A surface of strands and loops that mixes acidic and hydrophobic side chains poses a chemical problem: a binder must cover the nonpolar groups without leaving carboxylates or backbone amides cut off from both water and polar partners. The site examined here, on a bacterial DUF4399 domain-containing protein, was of this kind.

Target sequence: MSDRTRWWMTAMAVVMIGAVACGGGGEEPMPAEDPMEDAPGPAEDRSSMTPSVGFVSPTDGANVSSPVSMEFIVSNYNVSPVPQEVETPRQGMGHHHVGIDTECLPVGEVVPQGDPWVHFGDGSTTFETMLEPGEHTLTLQLGDDEHRTQEGLCTTVTITVE

Starting minibinder, 81 residues: MREVRIYSQIFDFGYPPYSEGRARVRIDDREEEVTLRYEDGIGELRYRGRPVPRLRRRIEDYDNFNSLMMHLLEEFEEELR

A model of the two together, with the target as the first chain:
Amino acid sequence: MSDRTRWWMTAMAVVMIGAVACGGGGEEPMPAEDPMEDAPGPAEDRSSMTPSVGFVSPTDGANVSSPVSMEFIVSNYNVSPVPQEVETPRQGMGHHHVGIDTECLPVGEVVPQGDPWVHFGDGSTTFETMLEPGEHTLTLQLGDDEHRTQEGLCTTVTITVE
Amino acid sequence: MREVRIYSQIFDFGYPPYSEGRARVRIDDREEEVTLRYEDGIGELRYRGRPVPRLRRRIEDYDNFNSLMMHLLEEFEEELR
């Protein structure tokens, strides 16, 4: 009855995984409501712990109007305000950045201050901004307390602003 | 008549050593910048290096710095019209 049986059946929810996954890269659709599973080998639990980040909205290919409203979600990584003083960046913890009309940064780079990056050092998970009409790319990038990018924690969507 | 539009926003919140948000605005044919300075829970909109009179709000009255900035920009736009 727990969600582990639903995973292979969720291949039938392939339907669901397919629906969800077609866009989302699908490699780790969230099993609903989990306690992780049938107490399987620890390795299976660790596999489901892969960090990821994404836009709840807007979705890739969306047509939107200004102001553009965005909502971010992260899995298996913690979002927290940046401390006022940082001696050592906290492991597994960071904050969002949005790059407008730019790409994911290489892993280990510091997210630049200023255009085209917006830093959400207050730990925000939403953003509303005006964008000019036309096609835009929105890049969602996690960075640690020193604003350094982390592996697997970036994604990009393309939208059209009307 | 003045035309004020906000077409691009840049926010940089709670990021040491800075406690400012920035936005681009178009006033008539010119693209300019306004900033939101944060200190002790108060956001103050600034333009051309000076505080805009009466455009100060407490962050606690808003969901986050972004919503505070959006509100102040709306009021700023109304003052310029």

All structures and binding effects described here were computed, and none was measured. A script chose the mutations, and each candidate was built on and compared with the running best. Mutated residues always belong to the binder.

## Candidate 1

In the first strand, Gln9 was changed to His and Phe11 to Leu. Gln9 had hydrogen-bonded to target Glu128 and Thr129, while Phe11 had rested on target Val118 and Phe127 and paired with the His119 backbone. Per the model, binding moved downward, and both mutations were discarded. No reliable pose emerged. Leucine may have covered the hydrophobic pair less well, but its effect could not be separated from that of His9.

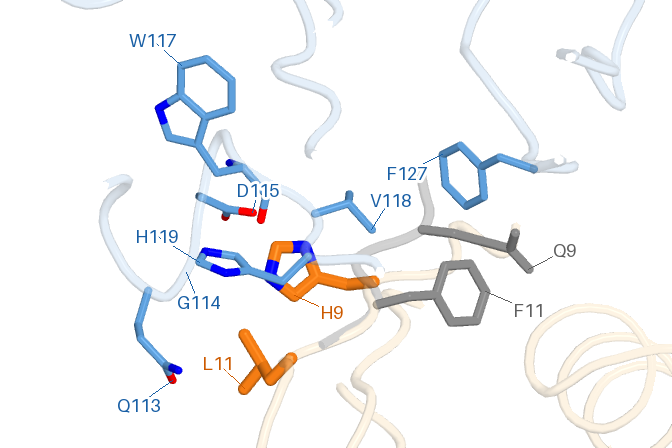
Gln9 to His and Phe11 to Leu, overlaid on the earlier pose near target Val118, His119 and Phe127, with old side chains gray, new ones orange and target residues blue. These views use one predicted model apiece and draw its polar contacts as dashes; the text follows the consensus of the predictions, so the two can differ.

## Candidate 2

This candidate combined Tyr15 to Ala in a loop, Tyr18 to Thr in the second strand and Met70 to Trp in the helix. Only Met70 had made steady contact, against target Glu128. The combination was predicted to hinder binding severely and was dropped. The binder could not be placed with confidence, possibly because the rigid indole did not fit where flexible methionine had lain.

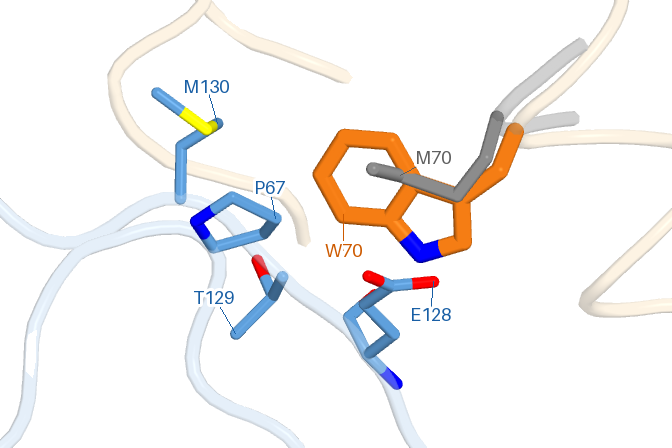
Met70 to Trp, overlaid on the earlier pose near target Pro67, Glu128 and Met130.

## Candidate 3

Phe11 to Ala removed the ring that had lain on target Val118 and Phe127, while Tyr15 to Trp and Tyr18 to Leu altered positions without steady contacts. The variant's predicted affinity decreased, so the starting design stood. Its pose was uncertain, but a second decline involving Phe11 suggested that the ring was useful.

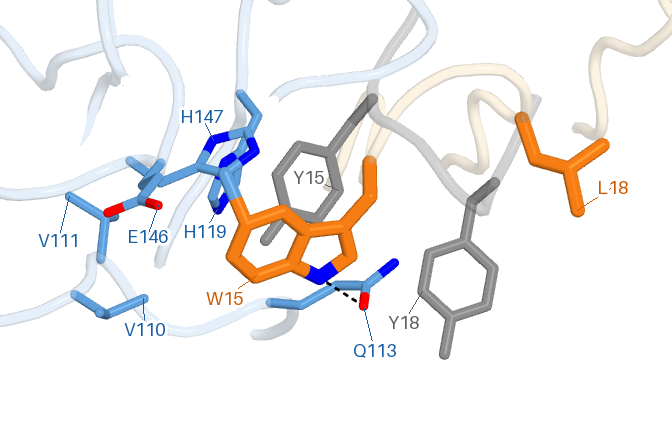
Tyr15 to Trp and Tyr18 to Leu, with target Gln113, His119 and His147.

## Candidate 4

Ser8 to Val and Gln9 to Thr in the first strand accompanied Glu74 to Leu in the helix. Ser8 had grazed target Thr129 and Met130, Gln9 had bonded to target Glu128 and Thr129, and Glu74 had lacked a steady partner. With these mutations introduced, the computed affinity rose, and the candidate became the running best.

In a shifted pose, Val8 formed a backbone hydrogen bond with target Met130, Leu74 lay against the same methionine, and Thr9 only brushed target Asp115. Binder Phe13 settled onto target Val118, Phe120 and Phe127, while binder Pro16, Arg24 and Asn64 lost contacts. Valine and threonine both favor strand conformations, so better strand pairing and added hydrophobic burial plausibly outweighed those losses.

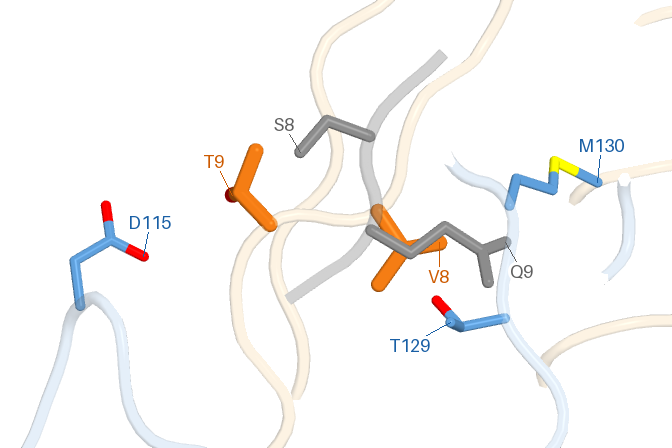
Gln9 to Thr and Ser8 to Val near target Asp115, Thr129 and Met130, with the old binder overlaid on the new pose.

## Candidate 5

The mutations were Tyr7 to Phe, Thr9 to Gln and Leu74 to Arg. First-strand Tyr7 had lain along target Leu131, Glu132 and Pro133, Thr9 beside target Asp115, and Leu74 on target Met130. In the model, the set seemed to hurt binding, and it was not kept. Gln9 bonded to the target Asp115 backbone and Arg74 formed a salt bridge with target Glu128, but the pose shifted. Binder Val8 lost its backbone bond and binder Phe11 left target Phe127, losses that the new polar contacts apparently did not repay.

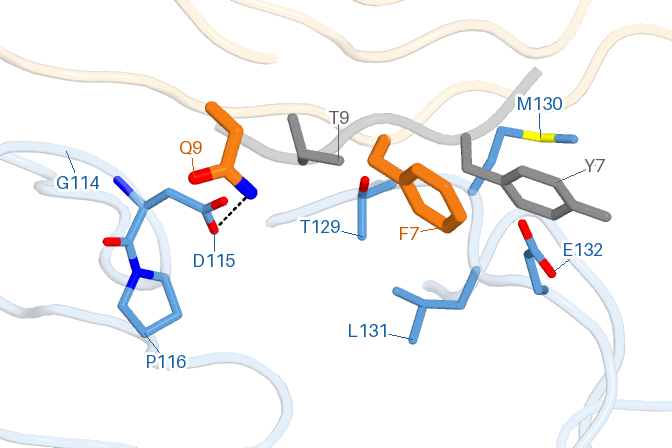
Tyr7 to Phe and Thr9 to Gln, with target Asp115, Met130, Leu131 and Glu132.

## Candidate 6

Val8, paired with the target Met130 backbone, was changed to Ala, and Met70, lying across target Pro67, Glu128, Thr129 and Met130, to Arg. Carrying both, the binder was expected to attach far less firmly, and neither was retained. No dependable pose was found. Alanine may have weakened the strand, and arginine may have forced a charge into a partly nonpolar contact.

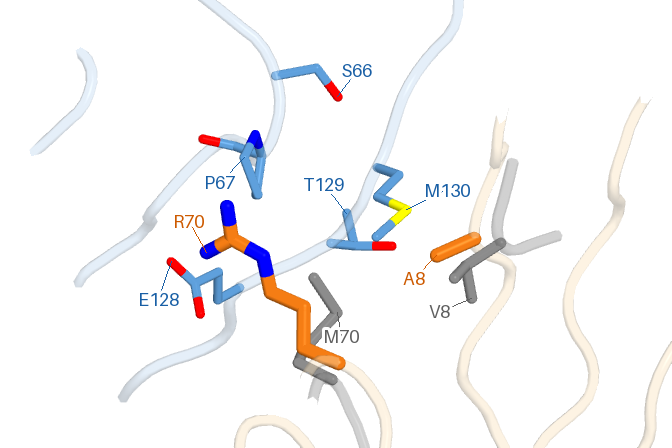
Met70 to Arg and Val8 to Ala, overlaid on the earlier pose near target Pro67, Glu128 and Met130.

## Candidate 7

Ile10 to Thr changed a first-strand residue that had leaned on target Asp115, and Arg30 to Glu a third-strand residue without steady contact. Relative to the running best, modelled binding moved upward, and both were carried forward. Thr10 met target Gly114 and hydrogen-bonded to the Trp117 backbone, suggesting that a hydroxyl suited this polar edge. Binder Arg5 reached target Pro133, and binder Arg24 regained a salt bridge to target Asp115, although binder Glu31 came near the like charge of target Glu132.

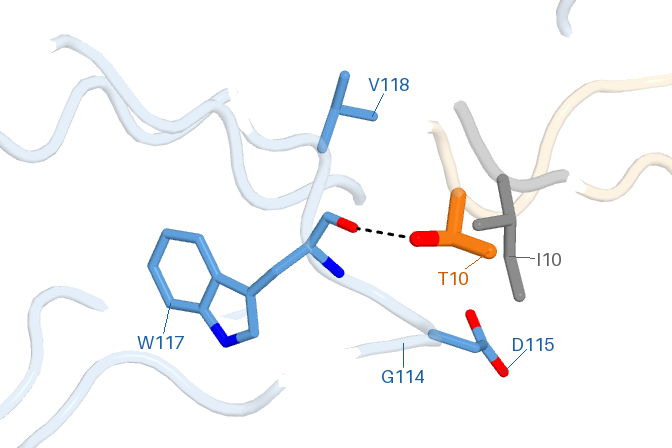
Ile10 to Thr, with target Gly114, Asp115 and Trp117.

## Candidate 8

Val25 to Ala in the second strand joined Ser67 to Arg and Phe76 to Leu in the helix. None of the old residues had touched the target steadily. For this binder, the mutations were predicted to help binding, and all were adopted. Arg67 formed a salt bridge with target Glu128, while Ala25 and Leu76 stayed out of contact. Charge pairing was the simplest explanation, although changes within the binder's fold could have contributed.

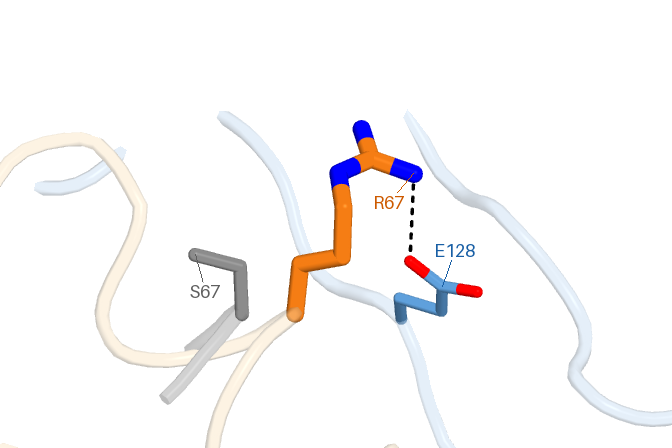
Ser67 to Arg, with target Glu128.

## Candidate 9

Tyr7 to Lys replaced the ring resting on target Leu131 and Glu132, and Glu77 to Phe replaced a helix residue that had skimmed target Met130. The variant's computed affinity decreased sharply, and it was set aside. Without a trustworthy pose the cause remained open, with lost aromatic packing at position 7 and crowding at position 77 both possible.

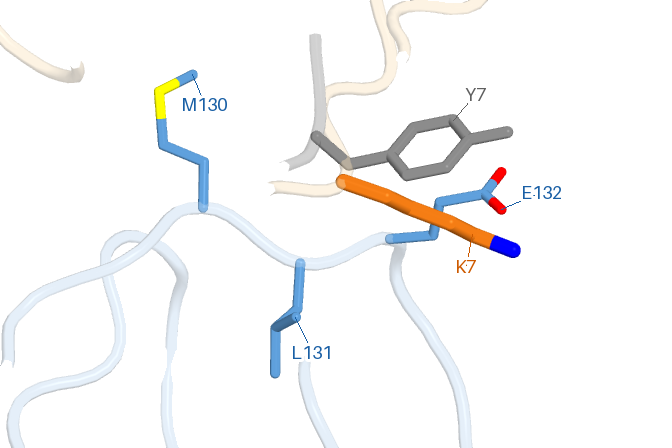
Tyr7 to Lys, overlaid on the earlier pose near target Met130, Leu131 and Glu132.

## Candidate 10

This candidate carried Ile6 to Val, Thr10 to Ser and Arg67 to Met. On the target, first-strand Ile6 had touched Met130, Thr10 had engaged Gly114, Asp115 and Trp117, and Arg67 had paired with Glu128. With these introduced, predicted affinity fell steeply, leaving the running best unchanged.

The pose shifted. Val6 still reached Met130, but Ser10 kept only Gly114 and Met67 scarcely met Glu128. Losing the hydrogen bond and salt bridge probably outweighed new bonds from binder Tyr7 and Tyr15 to target Glu132 and His147, respectively.

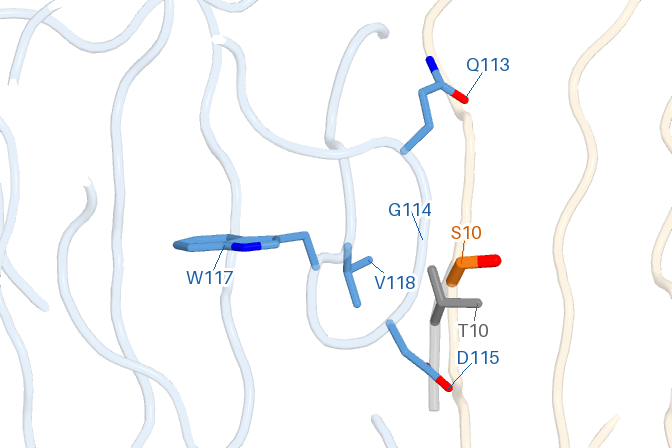
Thr10 to Ser, with target Gly114, Asp115 and Trp117.

## Candidate 11

Val8 to Leu, Phe13 to Tyr and Met70 to Arg were tested together. Val8 had paired with target Met130, and Met70 had covered target Glu128 through Met130. First-strand Phe13 had nestled against target Val118, Phe120, Asp122 and Phe127, with backbone bonds to His119, Gly121 and Asp122. The set seemed to hurt modelled binding greatly and was discarded. No pose could be assigned reliably. Arg70 had now appeared in two large declines, although a buried Tyr13 hydroxyl or the lower strand preference of Leu8 could also have been responsible.

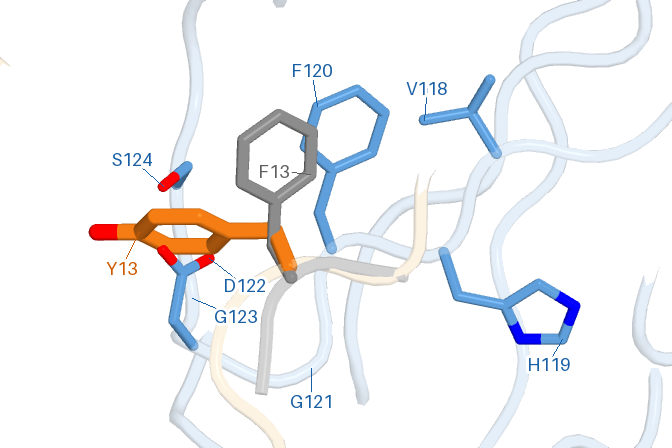
Phe13 to Tyr, overlaid on the earlier pose near target Val118, Phe120 and Asp122.

## Candidate 12

Thr10 to Ala removed the hydroxyl beside the target Trp117 backbone. In the helix, Asn66 to Tyr and Arg67 to Ser replaced residues that had held target Glu128 by its backbone and its carboxylate, respectively. Carrying these, the binder was predicted to attach much less firmly, and they were dropped. The pose was unresolved, but removing several polar anchors at once was a likely cause.

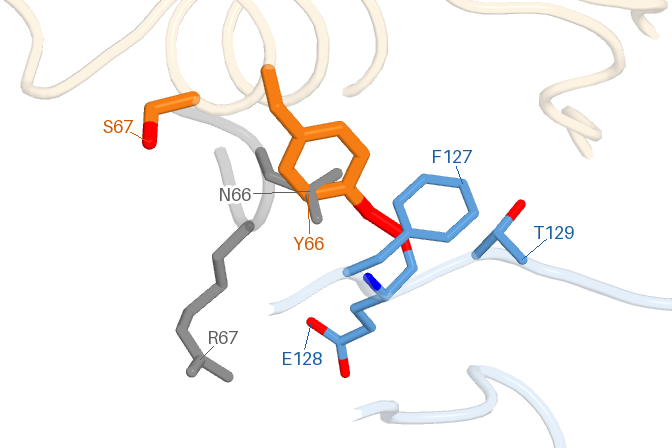
Asn66 to Tyr and Arg67 to Ser, with target Phe127, Glu128 and Thr129.

## Candidate 13

The mutations were Thr9 to Lys, Phe13 to Val and Arg26 to His. Thr9 had lightly touched target Asp115 through Trp117, Phe13 had covered the hydrophobic cluster around target Phe120, and second-strand Arg26 had formed a salt bridge with target Glu132. Per the model, binding moved downward, and the running best stood.

Lys9 took over the bridge to Glu132 as His26 lost contact. Val13 kept its backbone bonds and touched Phe120, but no longer reached Val118 or Phe127. Backbone pairing thus appeared insufficient without a large side chain, although the exchange of salt bridges may also have mattered.

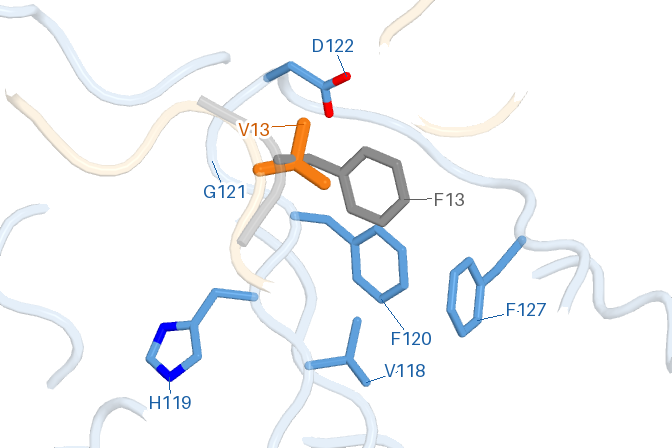
Phe13 to Val, with target Val118, Phe120 and Phe127.

## Candidate 14

Tyr15 to Ala removed a loop ring that had come to rest on target Pro81 and Asp122. Arg50 to Glu in another loop and His71 to Glu in the helix changed residues without steady contacts. Together they were computed to help binding, giving a new running best. None of the new residues touched the target steadily, and although binder Leu74 gained target Pro67, the contacts did not readily explain the result. Because candidate 2 had also contained Ala15, its decline more probably arose from its other mutations.

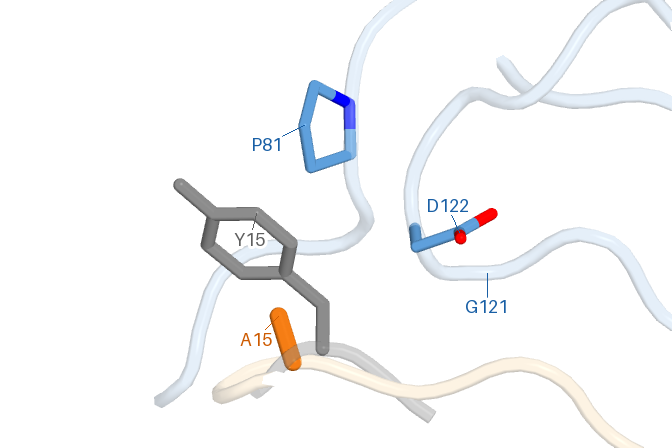
Tyr15 to Ala, with target Pro81, Gly121 and Asp122.

## Candidate 15

This candidate combined Tyr7 to Ala, Thr9 to Lys and Leu74 to Ile. On the target, Tyr7 had contacted Leu131 and Glu132, Thr9 had met Asp115, and Leu74 had spanned Pro67 and Met130. The variant's predicted affinity decreased, and it was not retained. Ala7 and Lys9 kept the same partners and binder Asn66 gained target Phe127, but Ile74 lost Pro67. Reduced nonpolar coverage at positions 7 and 74 was a plausible reason.

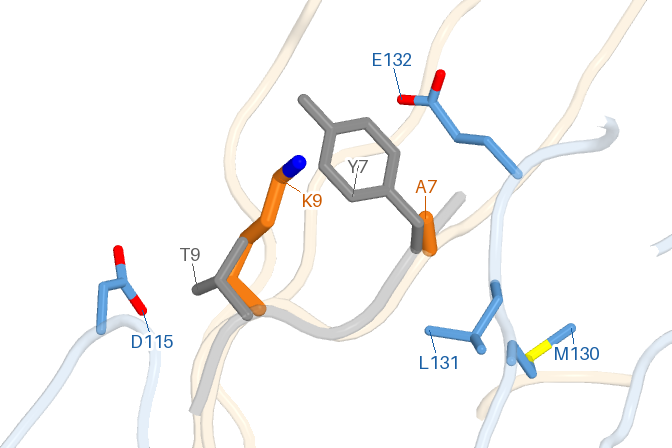
Tyr7 to Ala and Thr9 to Lys, with target Asp115, Leu131 and Glu132.

## Candidate 16

Glu44 to Arg and Tyr47 to Phe in the fourth strand accompanied Met69 to Trp in the helix, all at positions without steady target contact. With these introduced, modelled affinity fell greatly, and the candidate was rejected. No convincing pose was obtained. Interface contacts offered no explanation, though the binder's own fold may have been disturbed.

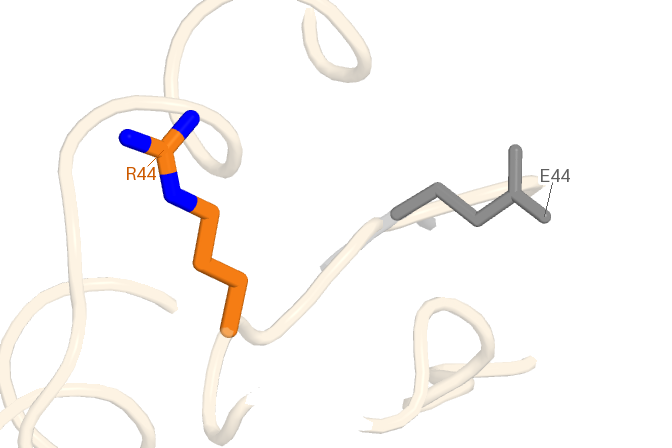
Glu44 to Arg, overlaid on the earlier pose, with no target residue close enough to be drawn.

## Candidate 17

Thr9 to Ser, Phe11 to Met and Leu73 to Asp replaced side chains that had rested on target Asp115, Val118 and Met130, respectively. Phe11 had also paired with the target His119 backbone. The set seemed to hurt predicted binding severely and was discarded. The pose was indeterminate. A carboxylate on the helix facing Met130 was probably costly, but the strand mutations could have shared the blame.

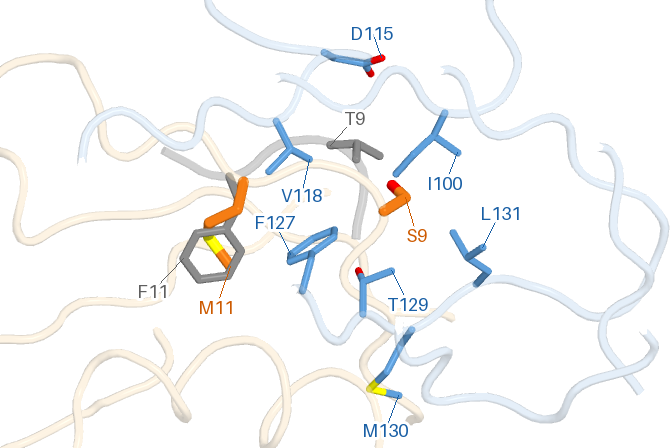
Phe11 to Met and Thr9 to Ser, overlaid on the earlier pose near target Asp115, Val118 and Phe127.

## Final design and target preferences

Candidate 14 was the overall best, with a confidently modelled interface and predicted binding far better than that of the starting design. It accumulated the mutations of candidates 4, 7, 8 and 14.

Final sequence: MREVRIYVTTFDFGAPPYSEGRARARIDDEEEEVTLRYEDGIGELRYRGEPVPRLRRRIEDYDNFNRLMMELLLELEEELR

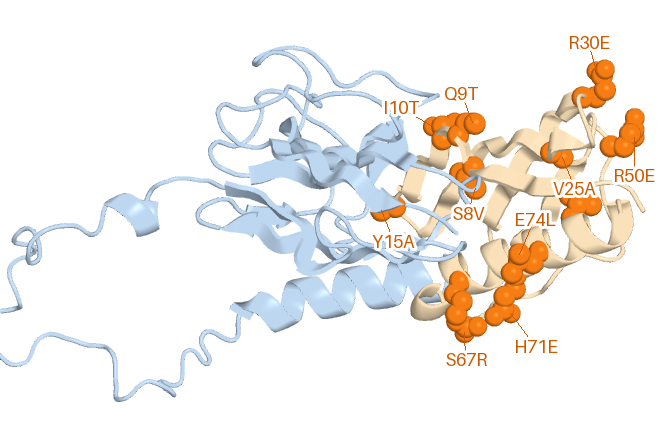
The whole final complex, with the target pale blue, the binder pale orange and side chains that differ from the start as orange spheres.

No mutation was tested alone, so preferences at single positions remained inferences. The predictions favored a first strand that hydrogen-bonded to the target backbone, through binder Val8 to Met130, Thr10 to Trp117, Phe11 to His119, and Phe13 to His119, Gly121 and Asp122. They favored β-branched side chains at binder positions 8 to 10, phenylalanines at 11 and 13 over the cluster of target Val118, Phe120 and Phe127, and tyrosine at 7 against target Leu131 and Glu132.

On the helix, they favored nonpolar Met70, Leu73 and Leu74 around target Met130. Polar partners suited the flanking acids: binder Arg26 for target Glu132, and binder Asn66 and Arg67 for target Glu128, although Arg67 made only a packing contact in the final model. The predictions disfavored sets that shrank the first strand's aromatic residues, stripped away polar anchors, put tryptophan at position 69 or 70, or placed charge at the helix positions covering target Met130.